# Designing an antibody Fv against the Yersinia YopE regulator

How does an antibody grip a hydrophobic patch ringed by charges and amides? This site on the YopE regulator of Yersinia enterocolitica offers leucines, valines and a tyrosine, largely on helices. Around them lie glutamates, glutamines and a lysine, which are costly to strip of water unless they find new partners.

Target sequence: MYSFEQAITQLFQQLSLSIPDTIEPVIGVKVGEFACHITEHPVGQILMFTLPSLDNNNEKETLLSHNIFSQDILKPILSWDEVGGHPVLWNRQPLNNLDNNSLYTQLEMLVQGAERLQTSSLISPPRSFS

Starting design: VH: QVQLQESGPGLVKPSETLSLTCTVSGFSVSDYHLHWVRQAPGKGLEWLGVIEDDGTTYYNTPFTSRLTISVDTSKNQFSLKLSSVTAADTAVYYCARLFLALLEHWGQGTLVTVSS VL: EIVLTQSPDFQSVTPKEKVTITCRASQSVGIHLHWYQQKPDQSPKLLIKHINSLQSGIPSRFSGSGSGTDFTLTINSLEAEDAATYYCQQNLGKIRTFGQGTKLEIK

Co-folded model of the target and the binder:
Amino acid sequence: MYSFEQAITQLFQQLSLSIPDTIEPVIGVKVGEFACHITEHPVGQILMFTLPSLDNNNEKETLLSHNIFSQDILKPILSWDEVGGHPVLWNRQPLNNLDNNSLYTQLEMLVQGAERLQTSSLISPPRSFS
Amino acid sequence: QVQLQESGPGLVKPSETLSLTCTVSGFSVSDYHLHWVRQAPGKGLEWLGVIEDDGTTYYNTPFTSRLTISVDTSKNQFSLKLSSVTAADTAVYYCARLFLALLEHWGQGTLVTVSS
Amino acid sequence: EIVLTQSPDFQSVTPKEKVTITCRASQSVGIHLHWYQQKPDQSPKLLIKHINSLQSGIPSRFSGSGSGTDFTLTINSLEAEDAATYYCQQNLGKIRTFGQGTKLEIK
């Protein structure tokens, strides 16, 4: 069983980042233009999130289509944070039974999701067949 | 979608400067570490250098005196200049973007031939 | 400089056989060892990261193992589409290096 601190240490090694003496409850990692945040929430689960940039006149169908169900549990979910007043892109996985690559993969999926939202906000959803 | 595309002259004369540009889309050149890799015909991959998102450069040891990697943020491009070329510099040149510390996104490569 | 030496340089292999390619580093690289596949006239493609983690979309017949200075790429039950040149690559420090490559051909 990995602790939150052990999981973060492994991730930082994979990212070639200096491991701080003290692991804070919320860890920030900048990946390209995206400020990503990593925390244990709720207890026993790793939550990662970032604040995506969306176009001012977003097409709601395009944004909602992002959240279609997926067999990949790490596919990020786009949500609205009412308290903060902004969109949030996030994913979550259990801390138990992590392997050495689990957090790296979670972060990879989060950032790839954010990149797609930033560059594809004008792309219509695929049409159904006719 | 993240895309990288190399461009430049396909033929360069010996002793001149080889100059290539990588045009990118789907990200800003100022936000990522950007790499050049080359491959002489029939040979293996050779890492040339990187320009990091803060403008810091690191070059492979044989190239420290001849290689310059730079960024043009206004055009969303980064460039390679290799001075004093010889036939040994004939290669396919790739640009690549680092993602989570790994070279995951590559251009399609452009052949540069050094010949009289 | 960290030198990566692959073995063999070339191998001709029958489909469905198991293939093993080795990579030896001149000093310990820890987890910072990765594998790339390059098919003719194509850009290199990341195959395995951090010794043993498959890149998305890579078939499970590929696996990686090793530690320290000695690393192995394994292809279980080789397919015709696996004919390519394979490179190990390290990123322990700021200077990256590739192995010299291992070319696989299908008999």

Every structure and outcome here is a computed prediction, untested by experiment. Numbering is sequential along each chain, not by an antibody scheme. Binder residues are marked VH or VL, and unmarked residues belong to the target.

Initially, VH Leu100 sits among the target's Leu15, Val31, Tyr104, Leu107 and Glu108, while VH Arg97 and VL Lys49 pair with Glu115 and Glu108, respectively. Each step makes swaps in the parent, the best design so far.

Step 1. Is binding preserved with VH R97D and VH E104N, both in CDR-H3? Result: No, it is predicted to fall. VH Asp97 cannot keep the arginine's salt bridge to Glu115, and the bridge from VL Lys49 to Glu108 also goes. VH Asn104 removes a negative charge near Glu108, but any relief seems outweighed. The parent stays.

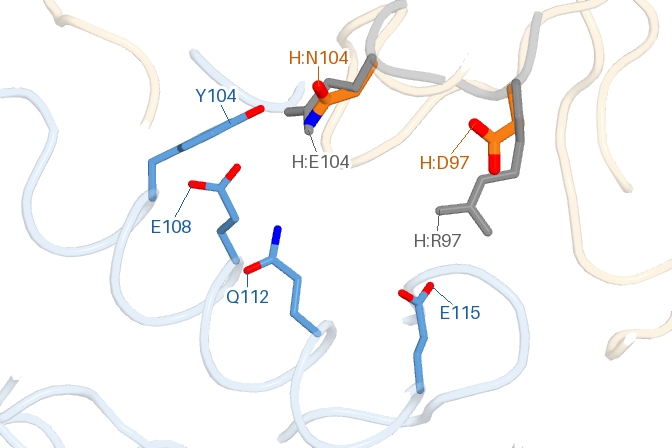
VH R97D and VH E104N near Glu108 and Glu115, with old side chains gray, new ones orange and target residues blue. Dashes in these pictures mark polar contacts in a single prediction; the text goes by what most predictions agree on, which may be fewer bonds.

Step 2. Is VH L100I in CDR-H3, with VL H32G in CDR-L1, an upgrade? Result: No, a predicted downgrade. Isoleucine, which branches nearer the backbone, reaches Val111 but gives up Leu15 and Val31. Glycine removes a glancing contact with Gln13 and Ser16, and Glu115 loses its bonds to VH Tyr32 and VH Arg97. Either swap could be responsible, and neither is kept.

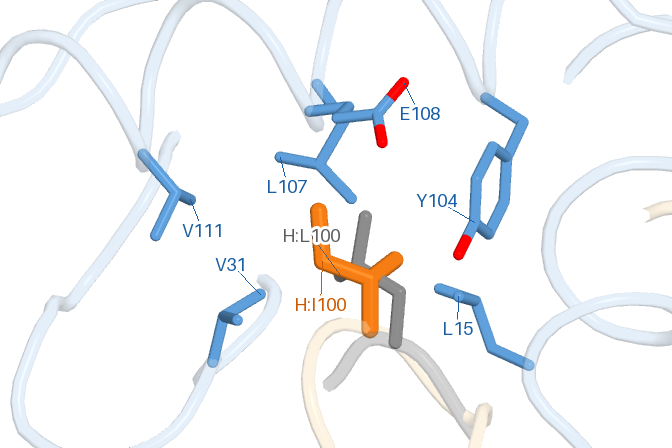
VH L100I among Leu15, Val31, Tyr104 and Val111.

Step 3. Do VH F99L and VH L100F, neighbours in CDR-H3, make a stronger binder? Result: No, the modelled binder is weaker. VH Leu99 meets Val31 instead of Glu108, Val111 and Gln112. VH Phe100 lies against Leu15 and Ser16, leaving much of the leucine's pocket, and the whole pose shifts. The ring may fit poorly there, though the swaps are not separated. Both are dropped.

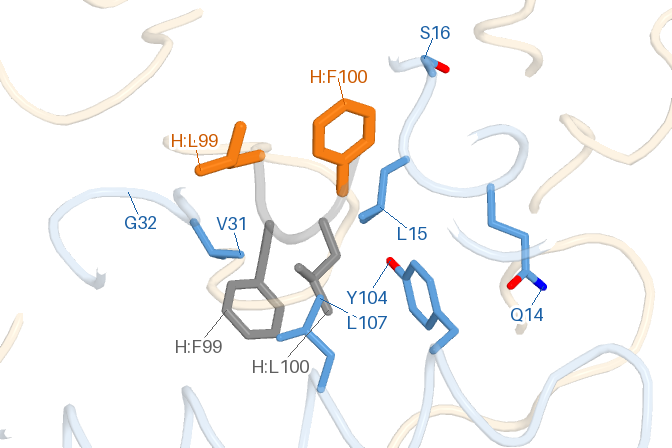
VH F99L and VH L100F near Leu15, Ser16, Val31 and Tyr104.

Step 4. What happens to binding with VH Y32T in CDR-H1 and VH L100I? Result: It is expected to go down. The short threonine loses the tyrosine's contact with Gly32 and its hydrogen bond to Glu115. Isoleucine again trades away Leu15, and this time the backbone hydrogen bond to Tyr104 goes too. Both changes plausibly cost something, and we keep the parent.

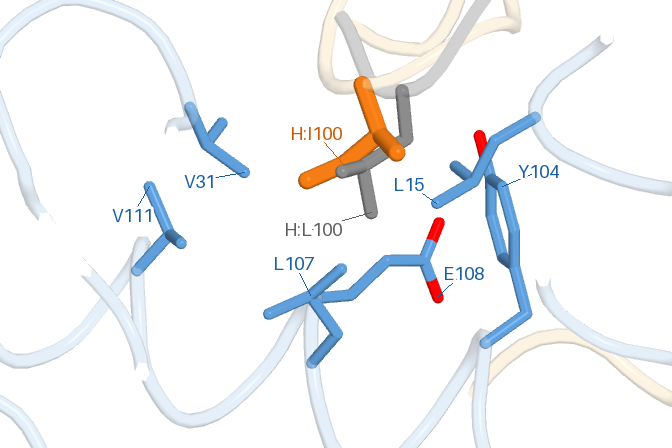
VH L100I with Leu15, Tyr104, Leu107 and Glu108.

Step 5. Is binding preserved in the VH D31S variant, in CDR-H1? Result: Preserved and improved, by prediction. Serine rests against Gly32 and Glu33 as aspartate does, but brings no negative charge to the glutamate. Relief of that repulsion probably explains the gain, which comes despite losing the VL Lys49 bridge to Glu108 and the VL Asn52 hydrogen bond to Asn101. This becomes the parent.

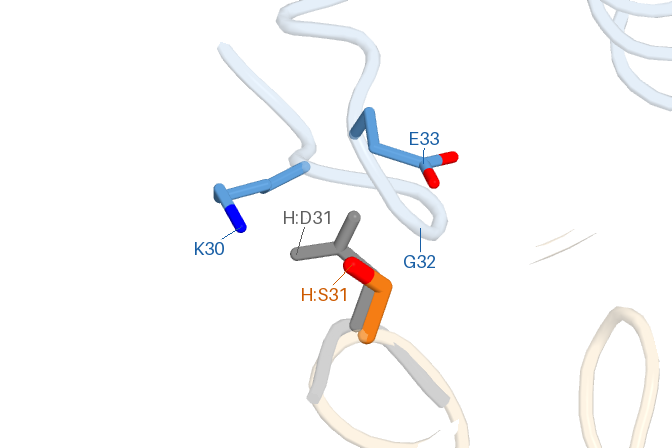
VH D31S beside Lys30, Gly32 and Glu33.

Step 6. Is VH S31N, with VL I31S in CDR-L1, an upgrade? Result: No, a computed downgrade. Asparagine keeps the contacts with Gly32 and Glu33, whereas VL Ser31 loses the isoleucine's hold on Gln13 and Gln14. Polar bonds gained elsewhere do not compensate, suggesting that nonpolar cover for these glutamines matters. The parent stands.

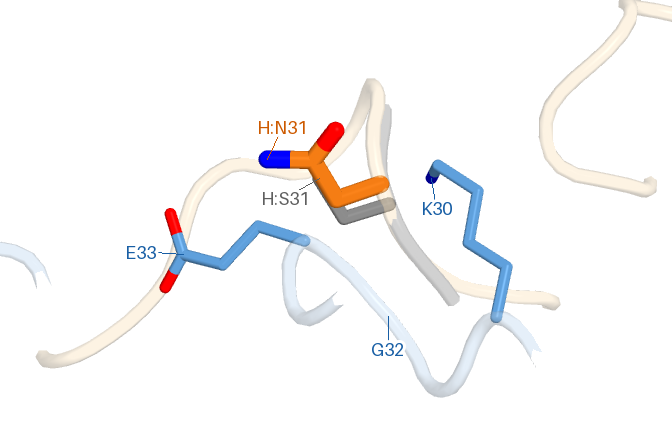
VH S31N beside Lys30, Gly32 and Glu33.

Step 7. Does VL I31V, with VL S53L in CDR-L2, give a stronger binder? Result: No, it is predicted to be weaker. Local contacts do not explain this: valine still meets Gln13 and Gln14, and leucine keeps Asn101 while adding Tyr104. The cost may lie across the interface, where VH Ser31 leaves Gly32 and Glu33 and VH Tyr32 loses its bond to Glu115. Neither swap is kept.

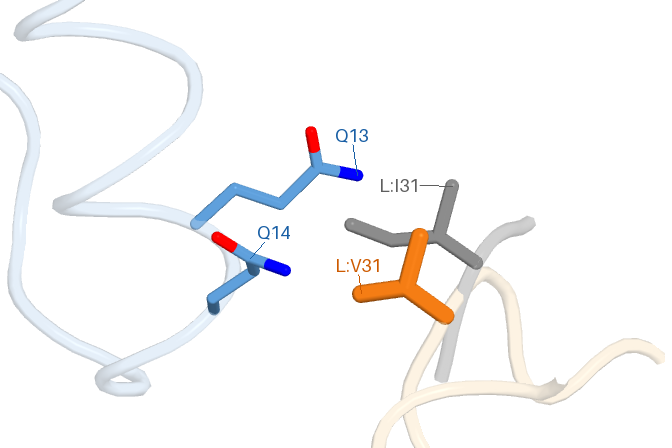
VL I31V beside Gln13 and Gln14.

Step 8. What happens to binding with VH A101V and VH E104A in CDR-H3? Result: It is expected to stay put. Valine keeps Leu15 and adds Tyr104, while alanine removes the like charge near Glu108. However, VH Leu100 loses Leu15 and VH Tyr32 loses its bond to Glu115, so gains and losses may cancel. The parent is unchanged.

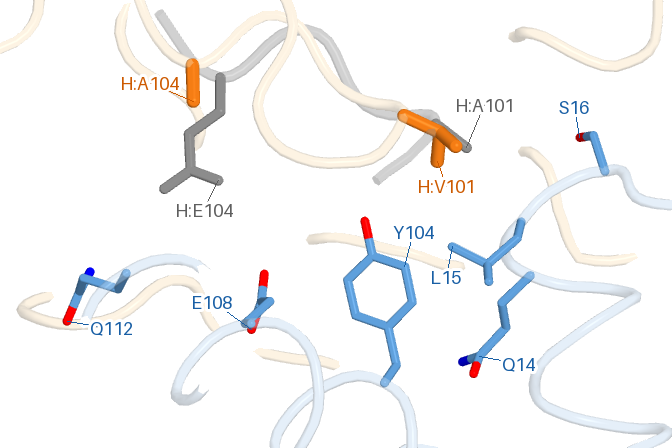
VH A101V and VH E104A near Leu15, Tyr104 and Glu108.

Step 9. Is binding preserved when VH F99L joins VL S53L? Result: Preserved and improved, as modelled. VH Leu99 keeps Val111 and exchanges Gln112 for Val31, a plausible match for an aliphatic side chain. VL Leu53 adds Tyr104, and salt bridges form from VH Asp53 to Lys30 and from VL Lys49 to Glu108. Both swaps enter the parent. Notice that each appears earlier in a losing pair, so a pair's outcome cannot judge its members.

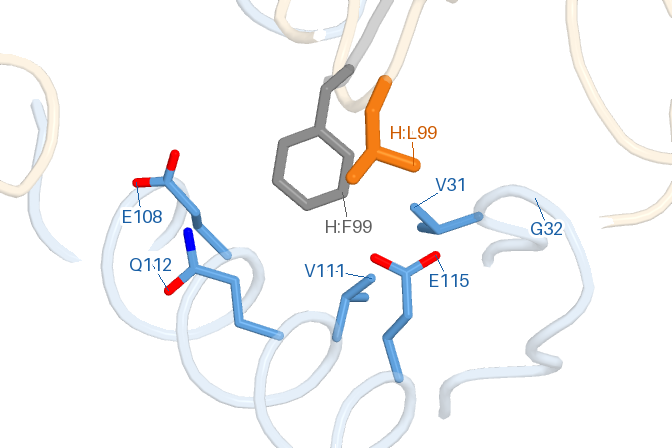
VH F99L among Val31, Val111 and Gln112.

Step 10. Is VH Y32M, with VL H50T in CDR-L2, an upgrade? Result: No, a large predicted downgrade. In the parent, VH Tyr32 covers Gly32 and Glu33, while VL His50 lies against Gln14 and Tyr104 and hydrogen-bonds to the Gln14 backbone. The variant cannot be placed reliably, so its contacts are unknown. Removing both rings may take support from both chains at once. We keep the parent.

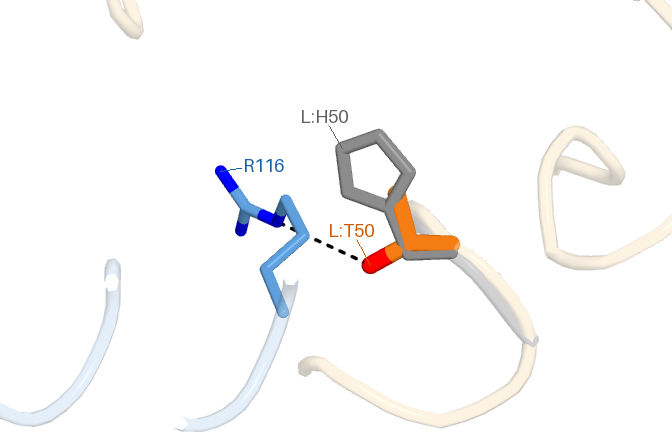
VL H50T with Arg116, the old binder laid onto the new pose.

Step 11. Does VH L102V in CDR-H3, with VL L53N, give a stronger binder? Result: Yes, it is predicted to be stronger. VH residue 102 only grazes Tyr104 either way. VL Asn53 keeps Asn101 but lets go of Tyr104, and VH Ala101 loses Leu15. An amide may suit the polar Asn101 better than leucine does, but the contacts do not explain the gain. Both swaps carry forward.

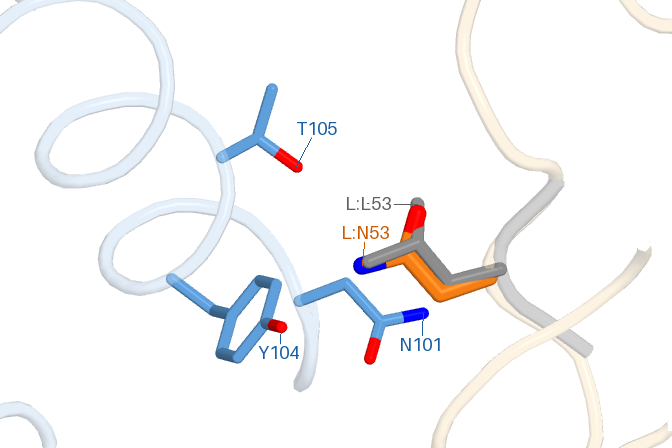
VL L53N near Asn101, Tyr104 and Thr105.

Step 12. What happens to binding with VH G26N and VH Y32Q in CDR-H1? Result: It is expected to go down. VH residue 26 remains at the fringe, while glutamine only brushes Glu33 where tyrosine covers both Gly32 and Glu33. VH Leu99 also loses Val111. The missing ring is the likelier cause, though it is not tested alone. Both swaps are dropped.

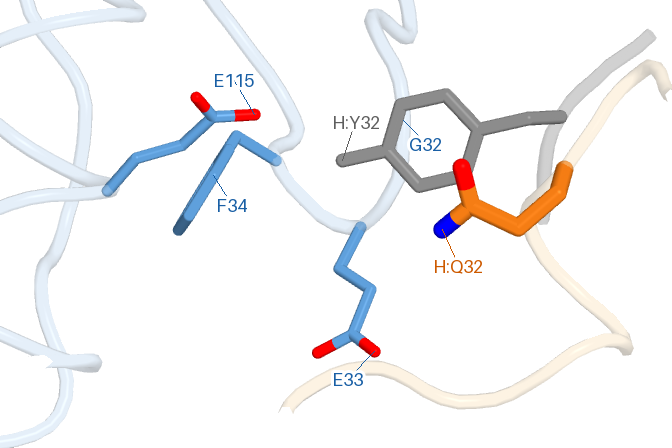
VH Y32Q near Gly32, Glu33, Phe34 and Glu115.

Step 13. Is binding preserved in the VH S31A variant? Result: Yes, predicted binding is essentially preserved. Alanine still meets Gly32 and Glu33 and adds a backbone hydrogen bond to Lys30. The serine hydroxyl therefore looks dispensable, which fits charge removal as the explanation for step 5. The parent retains serine.

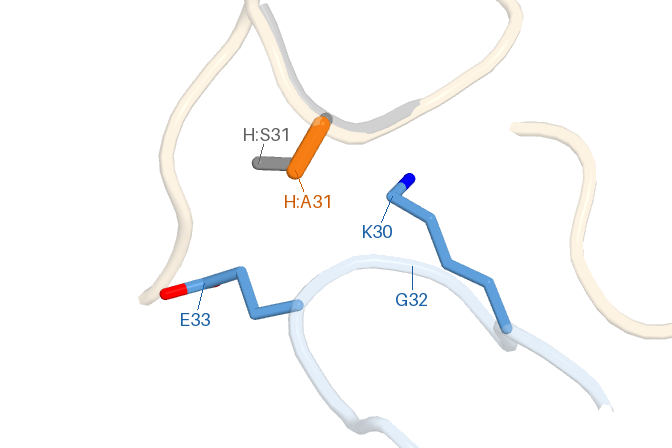
VH S31A beside Lys30, Gly32 and Glu33.

Step 14. Is VH S28R, in CDR-H1, an upgrade? Result: No, more of a sidegrade in the prediction. The hydrogen bond to Glu33 uses backbone and survives the swap. Arginine also leans against Glu33 but forms no salt bridge, so a nearby opposite charge need not help. The parent stays.

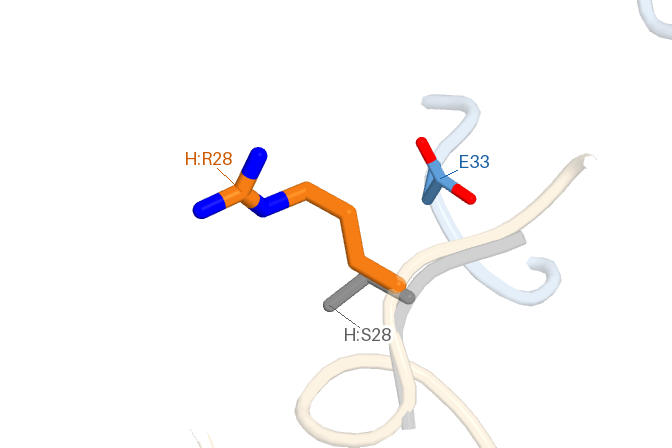
VH S28R beside Glu33.

Step 15. Is the VL N53S variant a stronger binder? Result: No, it is computed to be weaker. Both side chains touch Asn101, so the contacts offer no explanation. Still, this lone swap back to the starting residue shows that asparagine is favoured here, perhaps for its longer polar reach. The parent keeps it.

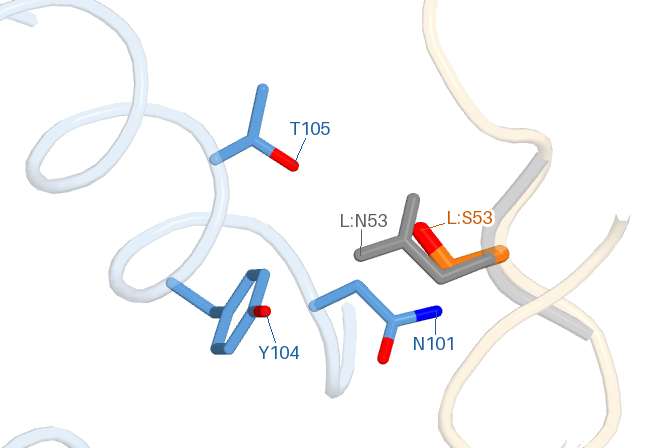
VL N53S near Asn101, Tyr104 and Thr105.

Step 16. What happens to binding with VL I31V in CDR-L1 and VL N52D in CDR-L2? Result: It is expected to hold steady. Valine keeps Gln14 but loses Gln13, and aspartate preserves the hydrogen bond to Asn101. New contacts, including VL His32 against Gln14, may offset the loss. The parent remains.

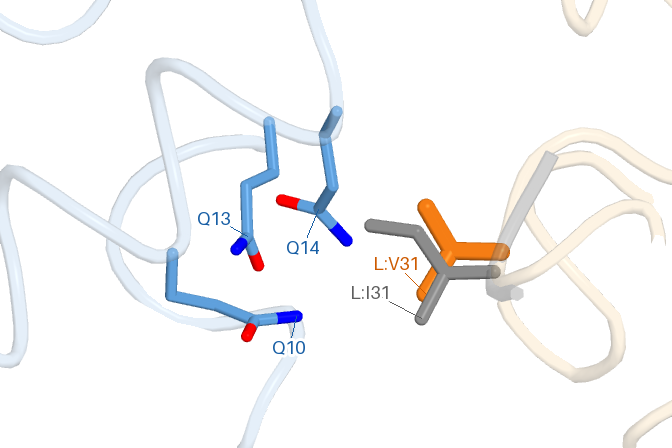
VL I31V near Gln10, Gln13 and Gln14.

The best design overall comes from step 11 and is predicted to be far better than the start. It carries VH D31S, VH F99L, VH L102V and VL S53N.

Final design: VH: QVQLQESGPGLVKPSETLSLTCTVSGFSVSSYHLHWVRQAPGKGLEWLGVIEDDGTTYYNTPFTSRLTISVDTSKNQFSLKLSSVTAADTAVYYCARLLLAVLEHWGQGTLVTVSS VL: EIVLTQSPDFQSVTPKEKVTITCRASQSVGIHLHWYQQKPDQSPKLLIKHINNLQSGIPSRFSGSGSGTDFTLTINSLEAEDAATYYCQQNLGKIRTFGQGTKLEIK

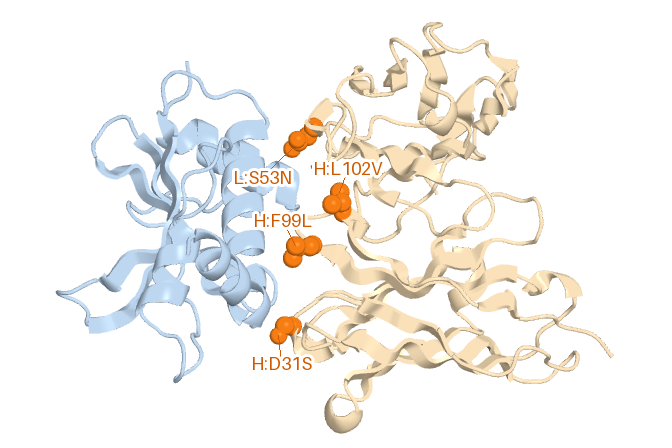
The final complex, with the target pale blue, the binder pale orange and side chains that differ from the start as orange spheres.

So what does this target want? At the centre, the predictions favour aliphatic side chains: VH Leu100 among Leu15, Val31, Tyr104 and Leu107, and VH Leu99 against Val31 and Val111. Around them, the favoured design pairs VH Arg97 with Glu115, VL Lys49 with Glu108 and VH Asp53 with Lys30. It keeps rings at VH Tyr32 and VL His50, and the nonpolar VL Ile31 over Gln13 and Gln14.

The clearest preferences come from single swaps: small, neutral serine or alanine rather than aspartate at VH 31, beside Glu33, and asparagine rather than serine at VL 53, beside Asn101. Less certainly, because the swaps come in pairs, the predictions argue against reversing the charge at VH 97, putting isoleucine or phenylalanine at VH 100, or removing those flanking rings.